# Side-chain swaps in a nanobody against Immunity protein 50

Target, Immunity protein 50 from Gilliamella apicola: MYWNELDGSFLLNKVFSNPVKINEIDIFDIRIDREGATVIITFDLIDELPDNPLPKWIKGYNRCRCGINCGCVSAIKIEGISTNMPAKIKIDKNDHYNEVSINGSTIYLYLKCTHIQFMGPSVYISN

Starting nanobody, numbered sequentially along the chain: EVQLVESGGGLVQPGGSLRLSCAASGRTSRLFSMAWFRQAPGQEREFVAGIDLPLRVQLYADSVRGRFTNSRDNSKNTLYLQMNSLRAEDTAVYYCAASSKYGDGDIDDPSDFDYWGQGTLVTVSS

Predicted structure:
Amino acid sequence: MYWNELDGSFLLNKVFSNPVKINEIDIFDIRIDREGATVIITFDLIDELPDNPLPKWIKGYNRCRCGINCGCVSAIKIEGISTNMPAKIKIDKNDHYNEVSINGSTIYLYLKCTHIQFMGPSVYISN
Amino acid sequence: EVQLVESGGGLVQPGGSLRLSCAASGRTSRLFSMAWFRQAPGQEREFVAGIDLPLRVQLYADSVRGRFTNSRDNSKNTLYLQMNSLRAEDTAVYYCAASSKYGDGDIDDPSDFDYWGQGTLVTVSS
Repeated sequence: MYWNELDGSFLLNKVFSNPVKINEIDIFDIRIDREGATVIITFDLIDELPDNPLPKWIKGYNRCRCGINCGCVSAIKIEGISTNMPAKIKIDKNDHYNEVSINGSTIYLYLKCTHIQFMGPSVYISN
Repeated sequence: EVQLVESGGGLVQPGGSLRLSCAASGRTSRLFSMAWFRQAPGQEREFVAGIDLPLRVQLYADSVRGRFTNSRDNSKNTLYLQMNSLRAEDTAVYYCAASSKYGDGDIDDPSDFDYWGQGTLVTVSS
């Protein structure tokens, strides 16, 4: 499965010449909003950088940040929060719901939702 | 509802500095972006600086990069614009804007913003 298959991936399609496979991420933030029943997960792509940058993006970027906005979340489990969370992400879609699984050496995350919107990408410099 | 209140505008000499503030109140937990736009007389409203809130990434117009710094105080829901090395062409009404919708990830189009402040005038003159 490719990130380009998610709703909200227009900018991703524009700044990457090739489809970006859903695989390894480095988690940045996990936010749960009870009022909207949403979970936002933001992360850096591992070993993937835009090759067709927007003019307004900072030059010399070495990180690409993305996110997923998961709507109508009915279940969530999180274990192993730490200050460094590289993980493999998997999204399984069926007719009724989506399952998001994130598995790393320290982090385990599972959620069940009805909609996933891709967020970003954007870029920055990390030293 | 979200309410935005700008402050910090004024008269300054070329080469000087100003710091603008945008205080956000109301249902701010659902915002996806905040940005500064400006409008000079006879010109269209133009993007100055912005933040994608979930991604915590800053964007700047080329005309202000290196001179202006956008920052956010998470505890006060306040967006700041530190403007250094001001020039006559920076003279404009500066508007704070916010969006409750995540668009296509590009935050430089005024039509994508559903909340606006009243504006604060910045005049750069000798």

Every structure and every effect on binding described here was computed, not measured in an experiment.

## R30K+D108P

R30K+D108P ranked lower than the starting design. Binder R30 in CDR1 had formed a salt bridge with target E35, and binder D108 in CDR3 another with target K56. Neither replacement held a lasting contact, although lysine kept the positive charge. The lost ion pairs probably contributed, but their effects could not be separated.

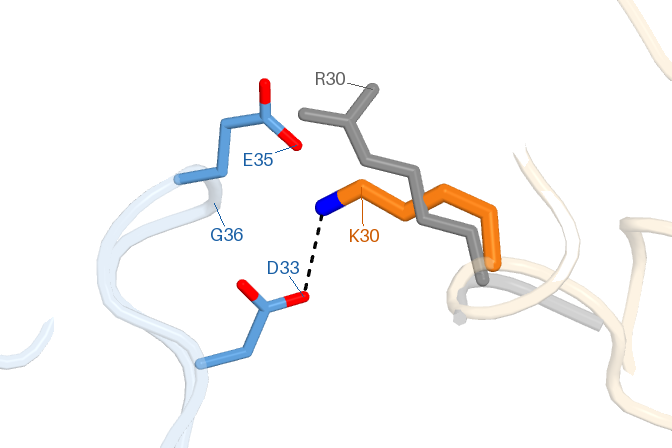
R30K near target D33, E35 and G36, with the old side chain gray, the new one orange and target residues blue. Throughout, dashed lines are the polar contacts of just the one model drawn; the description keeps to bonds found in a majority of the models.

## P54T+G105M

Predicted affinity fell with P54T+G105M. In CDR2, threonine lay against target M119 as proline had. In CDR3, methionine reached target L11 and G120, where glycine had only grazed L11. However, binder F32 left target I40, and binder S29 and Y102 lost backbone hydrogen bonds to target R31 and Q117, respectively. Those losses may have outweighed the added packing.

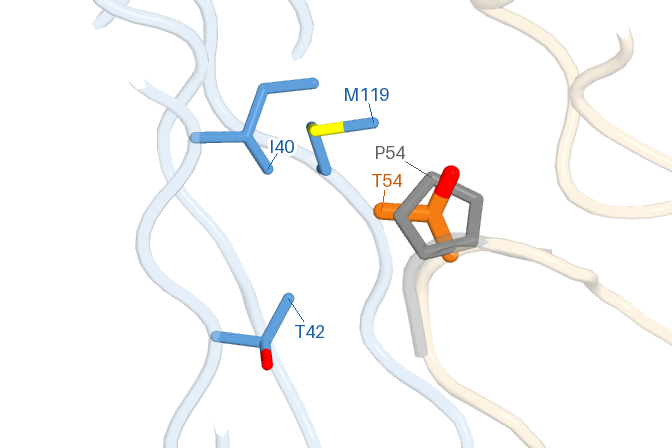
P54T near target I40, T42 and M119.

## L55N+R56L

L55N+R56L came out far behind in the prediction. In CDR2, L55 had nestled against target T42, R65 and C66, while R56 had rested on target F28 and paired with target D29. The candidate could not be placed reliably on the target, so its new contacts were unknown.

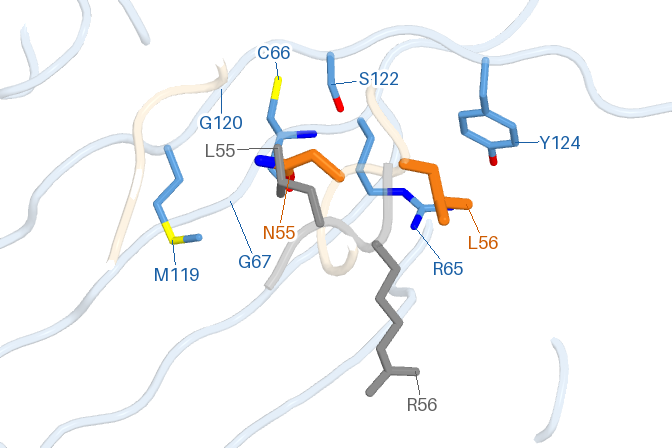
L55N+R56L near target R65, C66, M119 and S122.

## S29R+Y102N

Together, S29R+Y102N was expected to hurt binding. Arginine in CDR1 kept serine's backbone hydrogen bond to target R31. Asparagine in CDR3 still touched and hydrogen-bonded to target Q117, but lacked tyrosine's packing against target M119 and its bond to the target G120 backbone. The shorter reach was a plausible cause, though neither swap was tested alone.

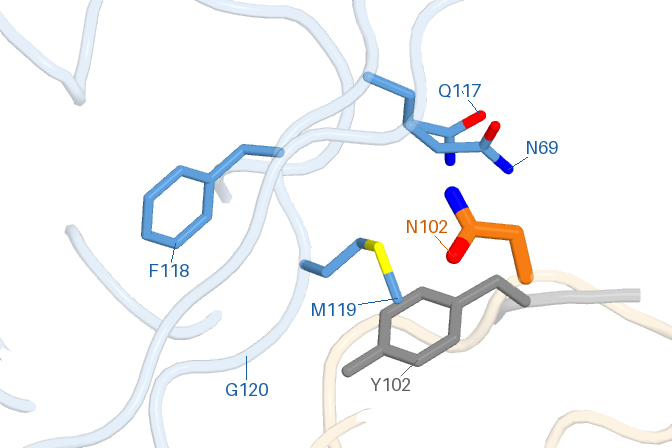
Y102N near target Q117, M119 and G120.

## L55S+G105R

Predicted affinity dropped sharply with L55S+G105R. Serine preserved leucine's contacts with target R65, including the backbone hydrogen bond, but lost target T42 and C66. Binder R105 found no stable partner. A small polar side chain probably could not fill leucine's space, although the arginine may also have cost something.

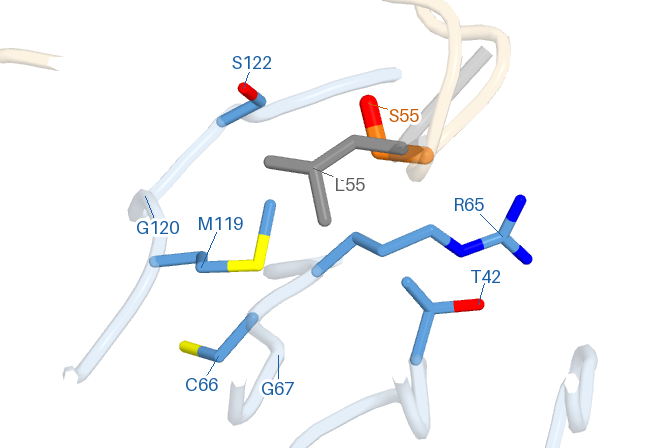
L55S near target T42, R65 and C66.

## F32K+P54F

The F32K+P54F candidate ranked far lower. The ring of binder F32 in CDR1 had covered target I40 and M119, whereas lysine merely brushed target N69. The new binder F54 reached target R31, I40 and M119, while binder S29 lost its bond to R31. Supplying a ring from CDR2 apparently did not make up for these losses.

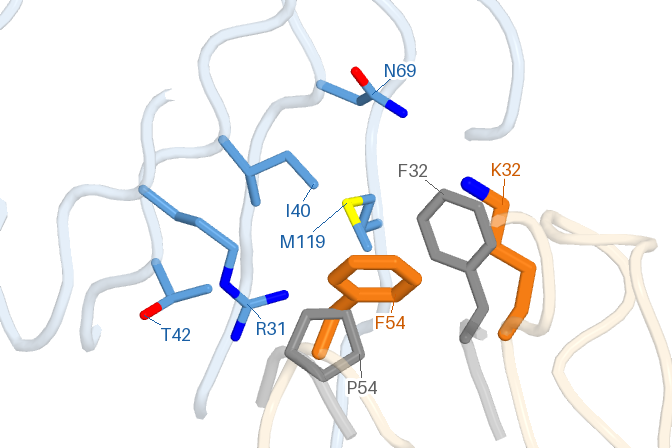
F32K+P54F near target R31, I40, N69 and M119.

## P54L

On its own, P54L came out behind in the prediction. Leucine kept proline's contact with target M119 and added target I40 and T42. Meanwhile, binder F32 lost I40, and binder Y102 lost its backbone bond to target Q117. The larger side chain seemed to gain contacts at the expense of other binder residues.

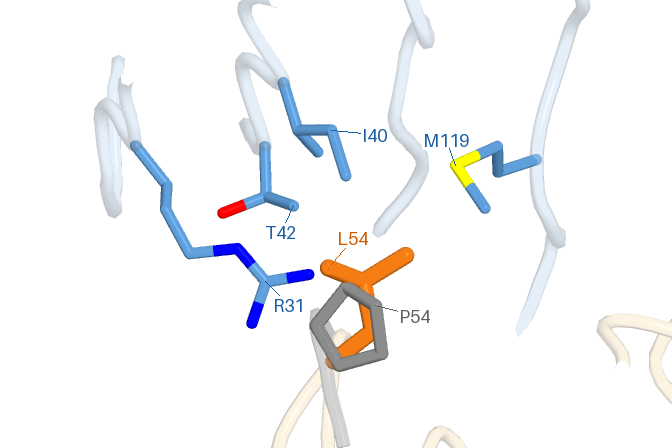
P54L near target R31, I40, T42 and M119.

## G103A+D106F

G103A+D106F left predicted affinity about level, so the starting design remained the running best. In CDR3, alanine lost glycine's faint contact with target Q117. Phenylalanine exchanged aspartate's salt bridge to target K56 for packing against target L11, and binder D104 met target G8. The gains and losses may have cancelled.

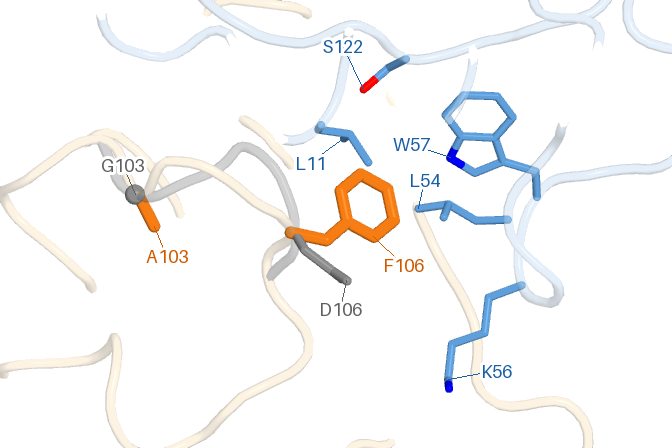
G103A+D106F near target L11, L54, K56 and W57.

## F32W+L55G

F32W+L55G was expected to hurt binding severely. The swaps enlarged the ring that had faced target I40 and M119 and removed the side chain that had faced target T42, R65 and C66. No dependable model of the complex emerged, leaving crowding and lost packing as conjectures.

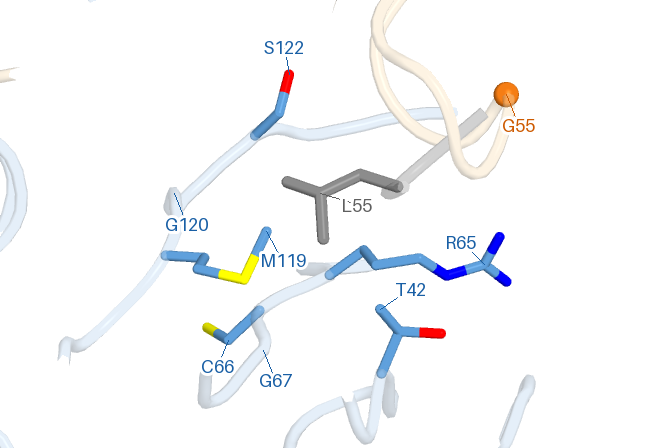
L55G, with the variant overlaid on the earlier design's pose, near target T42, R65 and C66.

## R27K+L55H

With R27K+L55H, predicted affinity fell steeply. Binder R27 in CDR1 had formed a salt bridge with target E35, but the new placement was too uncertain to show whether lysine kept it. Histidine, flatter and more polar than leucine, may have fitted poorly against target T42 and C66.

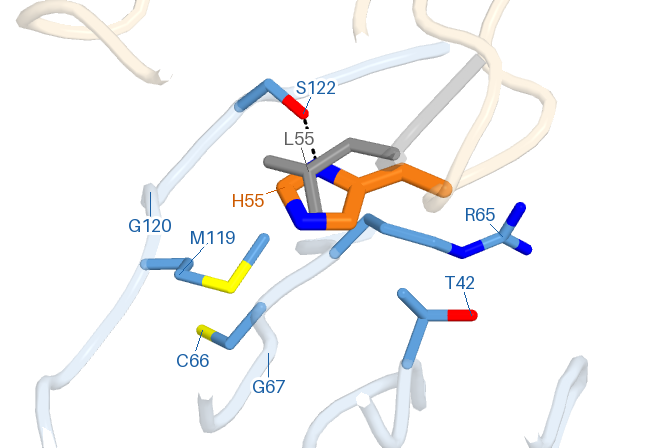
L55H near target T42, R65, C66 and G67.

## F32I+L55H

F32I+L55H also ranked far lower, again without a trustworthy binding geometry. It altered both the ring over target I40 and M119 and the leucine beside target T42 and C66. Every candidate replacing binder L55 had fallen far behind, which suggested that leucine mattered, although each carried a second swap.

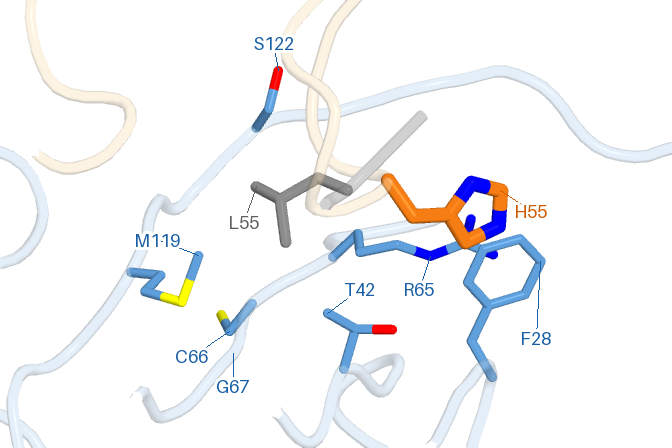
L55H, with the variant overlaid on the earlier design's pose, near target F28, T42, R65 and C66.

## G105D+F113Y

G105D+F113Y came out ahead in the prediction and became the running best. Direct contacts at these CDR3 positions did not explain why: residue 105 only skimmed target L11 before and after, and residue 113 had no lasting partner in either form. Elsewhere, binder F47, V57 and L59 gained packing against target K56, R65 and W57, respectively, while binder D106 lost its salt bridge to K56. The benefit may have been indirect.

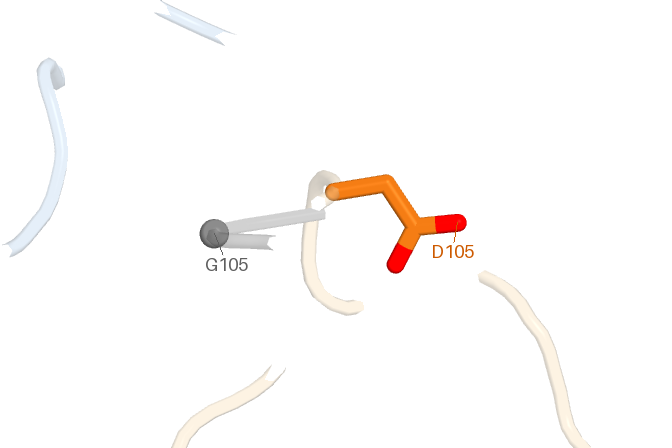
G105D, with the old binder overlaid on the new pose and no target residue close enough to draw.

## V57H

Predicted affinity rose when V57H was added, and the swap was carried forward with G105D+F113Y. In CDR2, valine had touched target R65 and S122, while histidine kept only S122. Binder D105 gained packing against target F10, but binder L55 lost its backbone bond to target R65, and binder R56 its salt bridge to target D29. These contacts offered no clear reason for the gain.

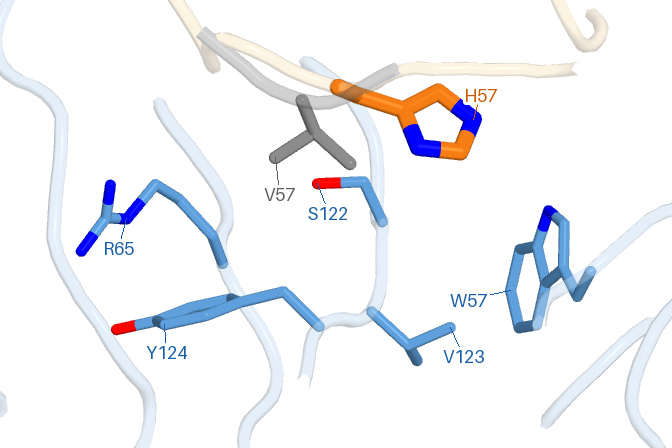
V57H near target W57, R65, S122 and Y124.

## R56V+Y102L

R56V+Y102L ranked far below the running best. Binder R56 had leaned on target F28, and binder Y102 had engaged target Q117, M119 and G120. Valine lacks arginine's reach, and leucine lacks tyrosine's ring and hydroxyl. Either could have mattered, but no reliable placement was available to show how.

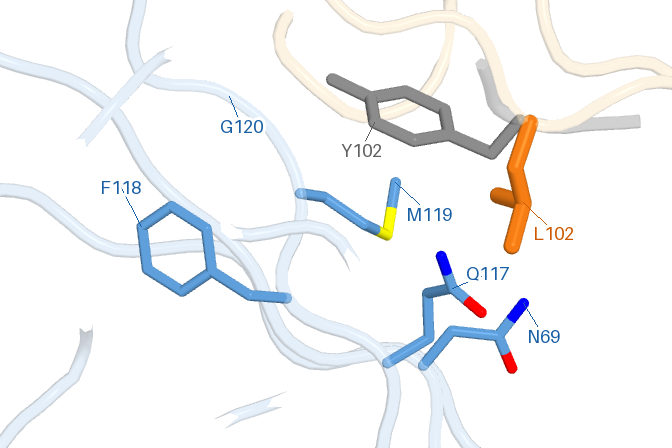
Y102L near target Q117, M119 and G120.

## D105G

The reversion D105G lowered predicted affinity and was not kept. In the running best, binder D105 lay against target F10 and formed a salt bridge with target K14, whereas glycine only grazed target L11 and G120. Binder D104 also lost its backbone bond to target L11, and binder D106 its contacts with target L54 and W57. This single swap supported a role for aspartate in this background, perhaps in holding CDR3 against the target helix.

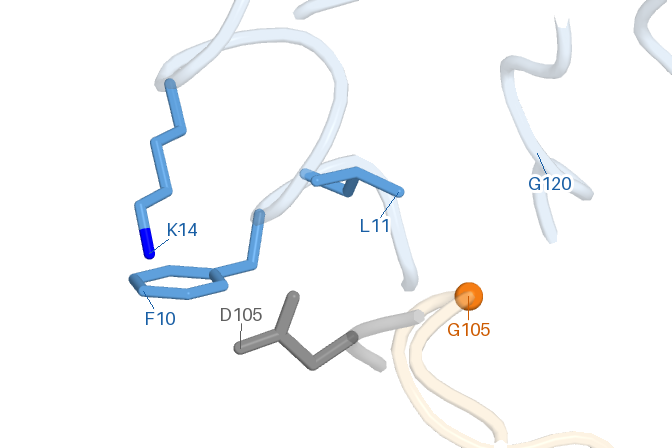
D105G near target F10, L11, K14 and G120.

## G105D+F113Y+V57H

The overall best carried G105D+F113Y+V57H and ranked higher than the start, with a confidently predicted interface. F113Y was never tested alone, so its contribution remained unknown.

Final nanobody: EVQLVESGGGLVQPGGSLRLSCAASGRTSRLFSMAWFRQAPGQEREFVAGIDLPLRHQLYADSVRGRFTNSRDNSKNTLYLQMNSLRAEDTAVYYCAASSKYGDDDIDDPSDYDYWGQGTLVTVSS

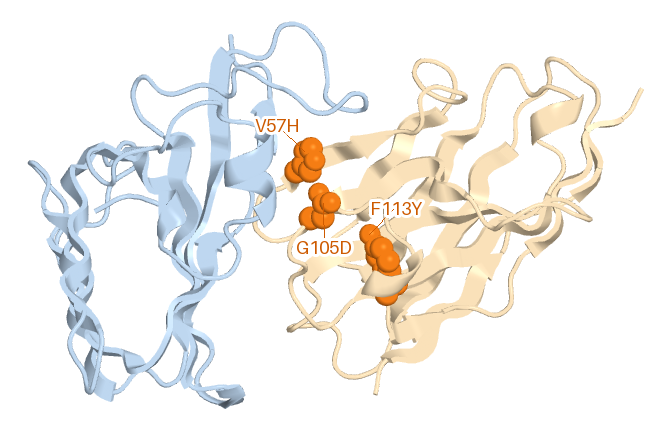
The whole final complex, with the target pale blue, the binder pale orange and the side chains changed by V57H, G105D and F113Y as orange spheres.

The predictions favored a binder that covered the target's strands around I40, T42, C66 and M119 with closely fitting nonpolar groups: phenylalanine at 32, compact proline at 54 and leucine at 55. They also favored tyrosine at binder 102 for packing and hydrogen bonds, a long arginine at 56 against target F28, and histidine at 57 beside target S122. Among these, only positions 54 and 57 were tested by single swaps.

Around that core, the predictions favored complementary charges: binder D105 and D108 facing target K14 and K56, and binder R30 facing an acidic target residue, D33 in the final model. They argued against small or polar replacements at binder 55, extra bulk at 54, removing the rings at 32 or 102, and gaining new contacts at the cost of those that F32 and Y102 already made.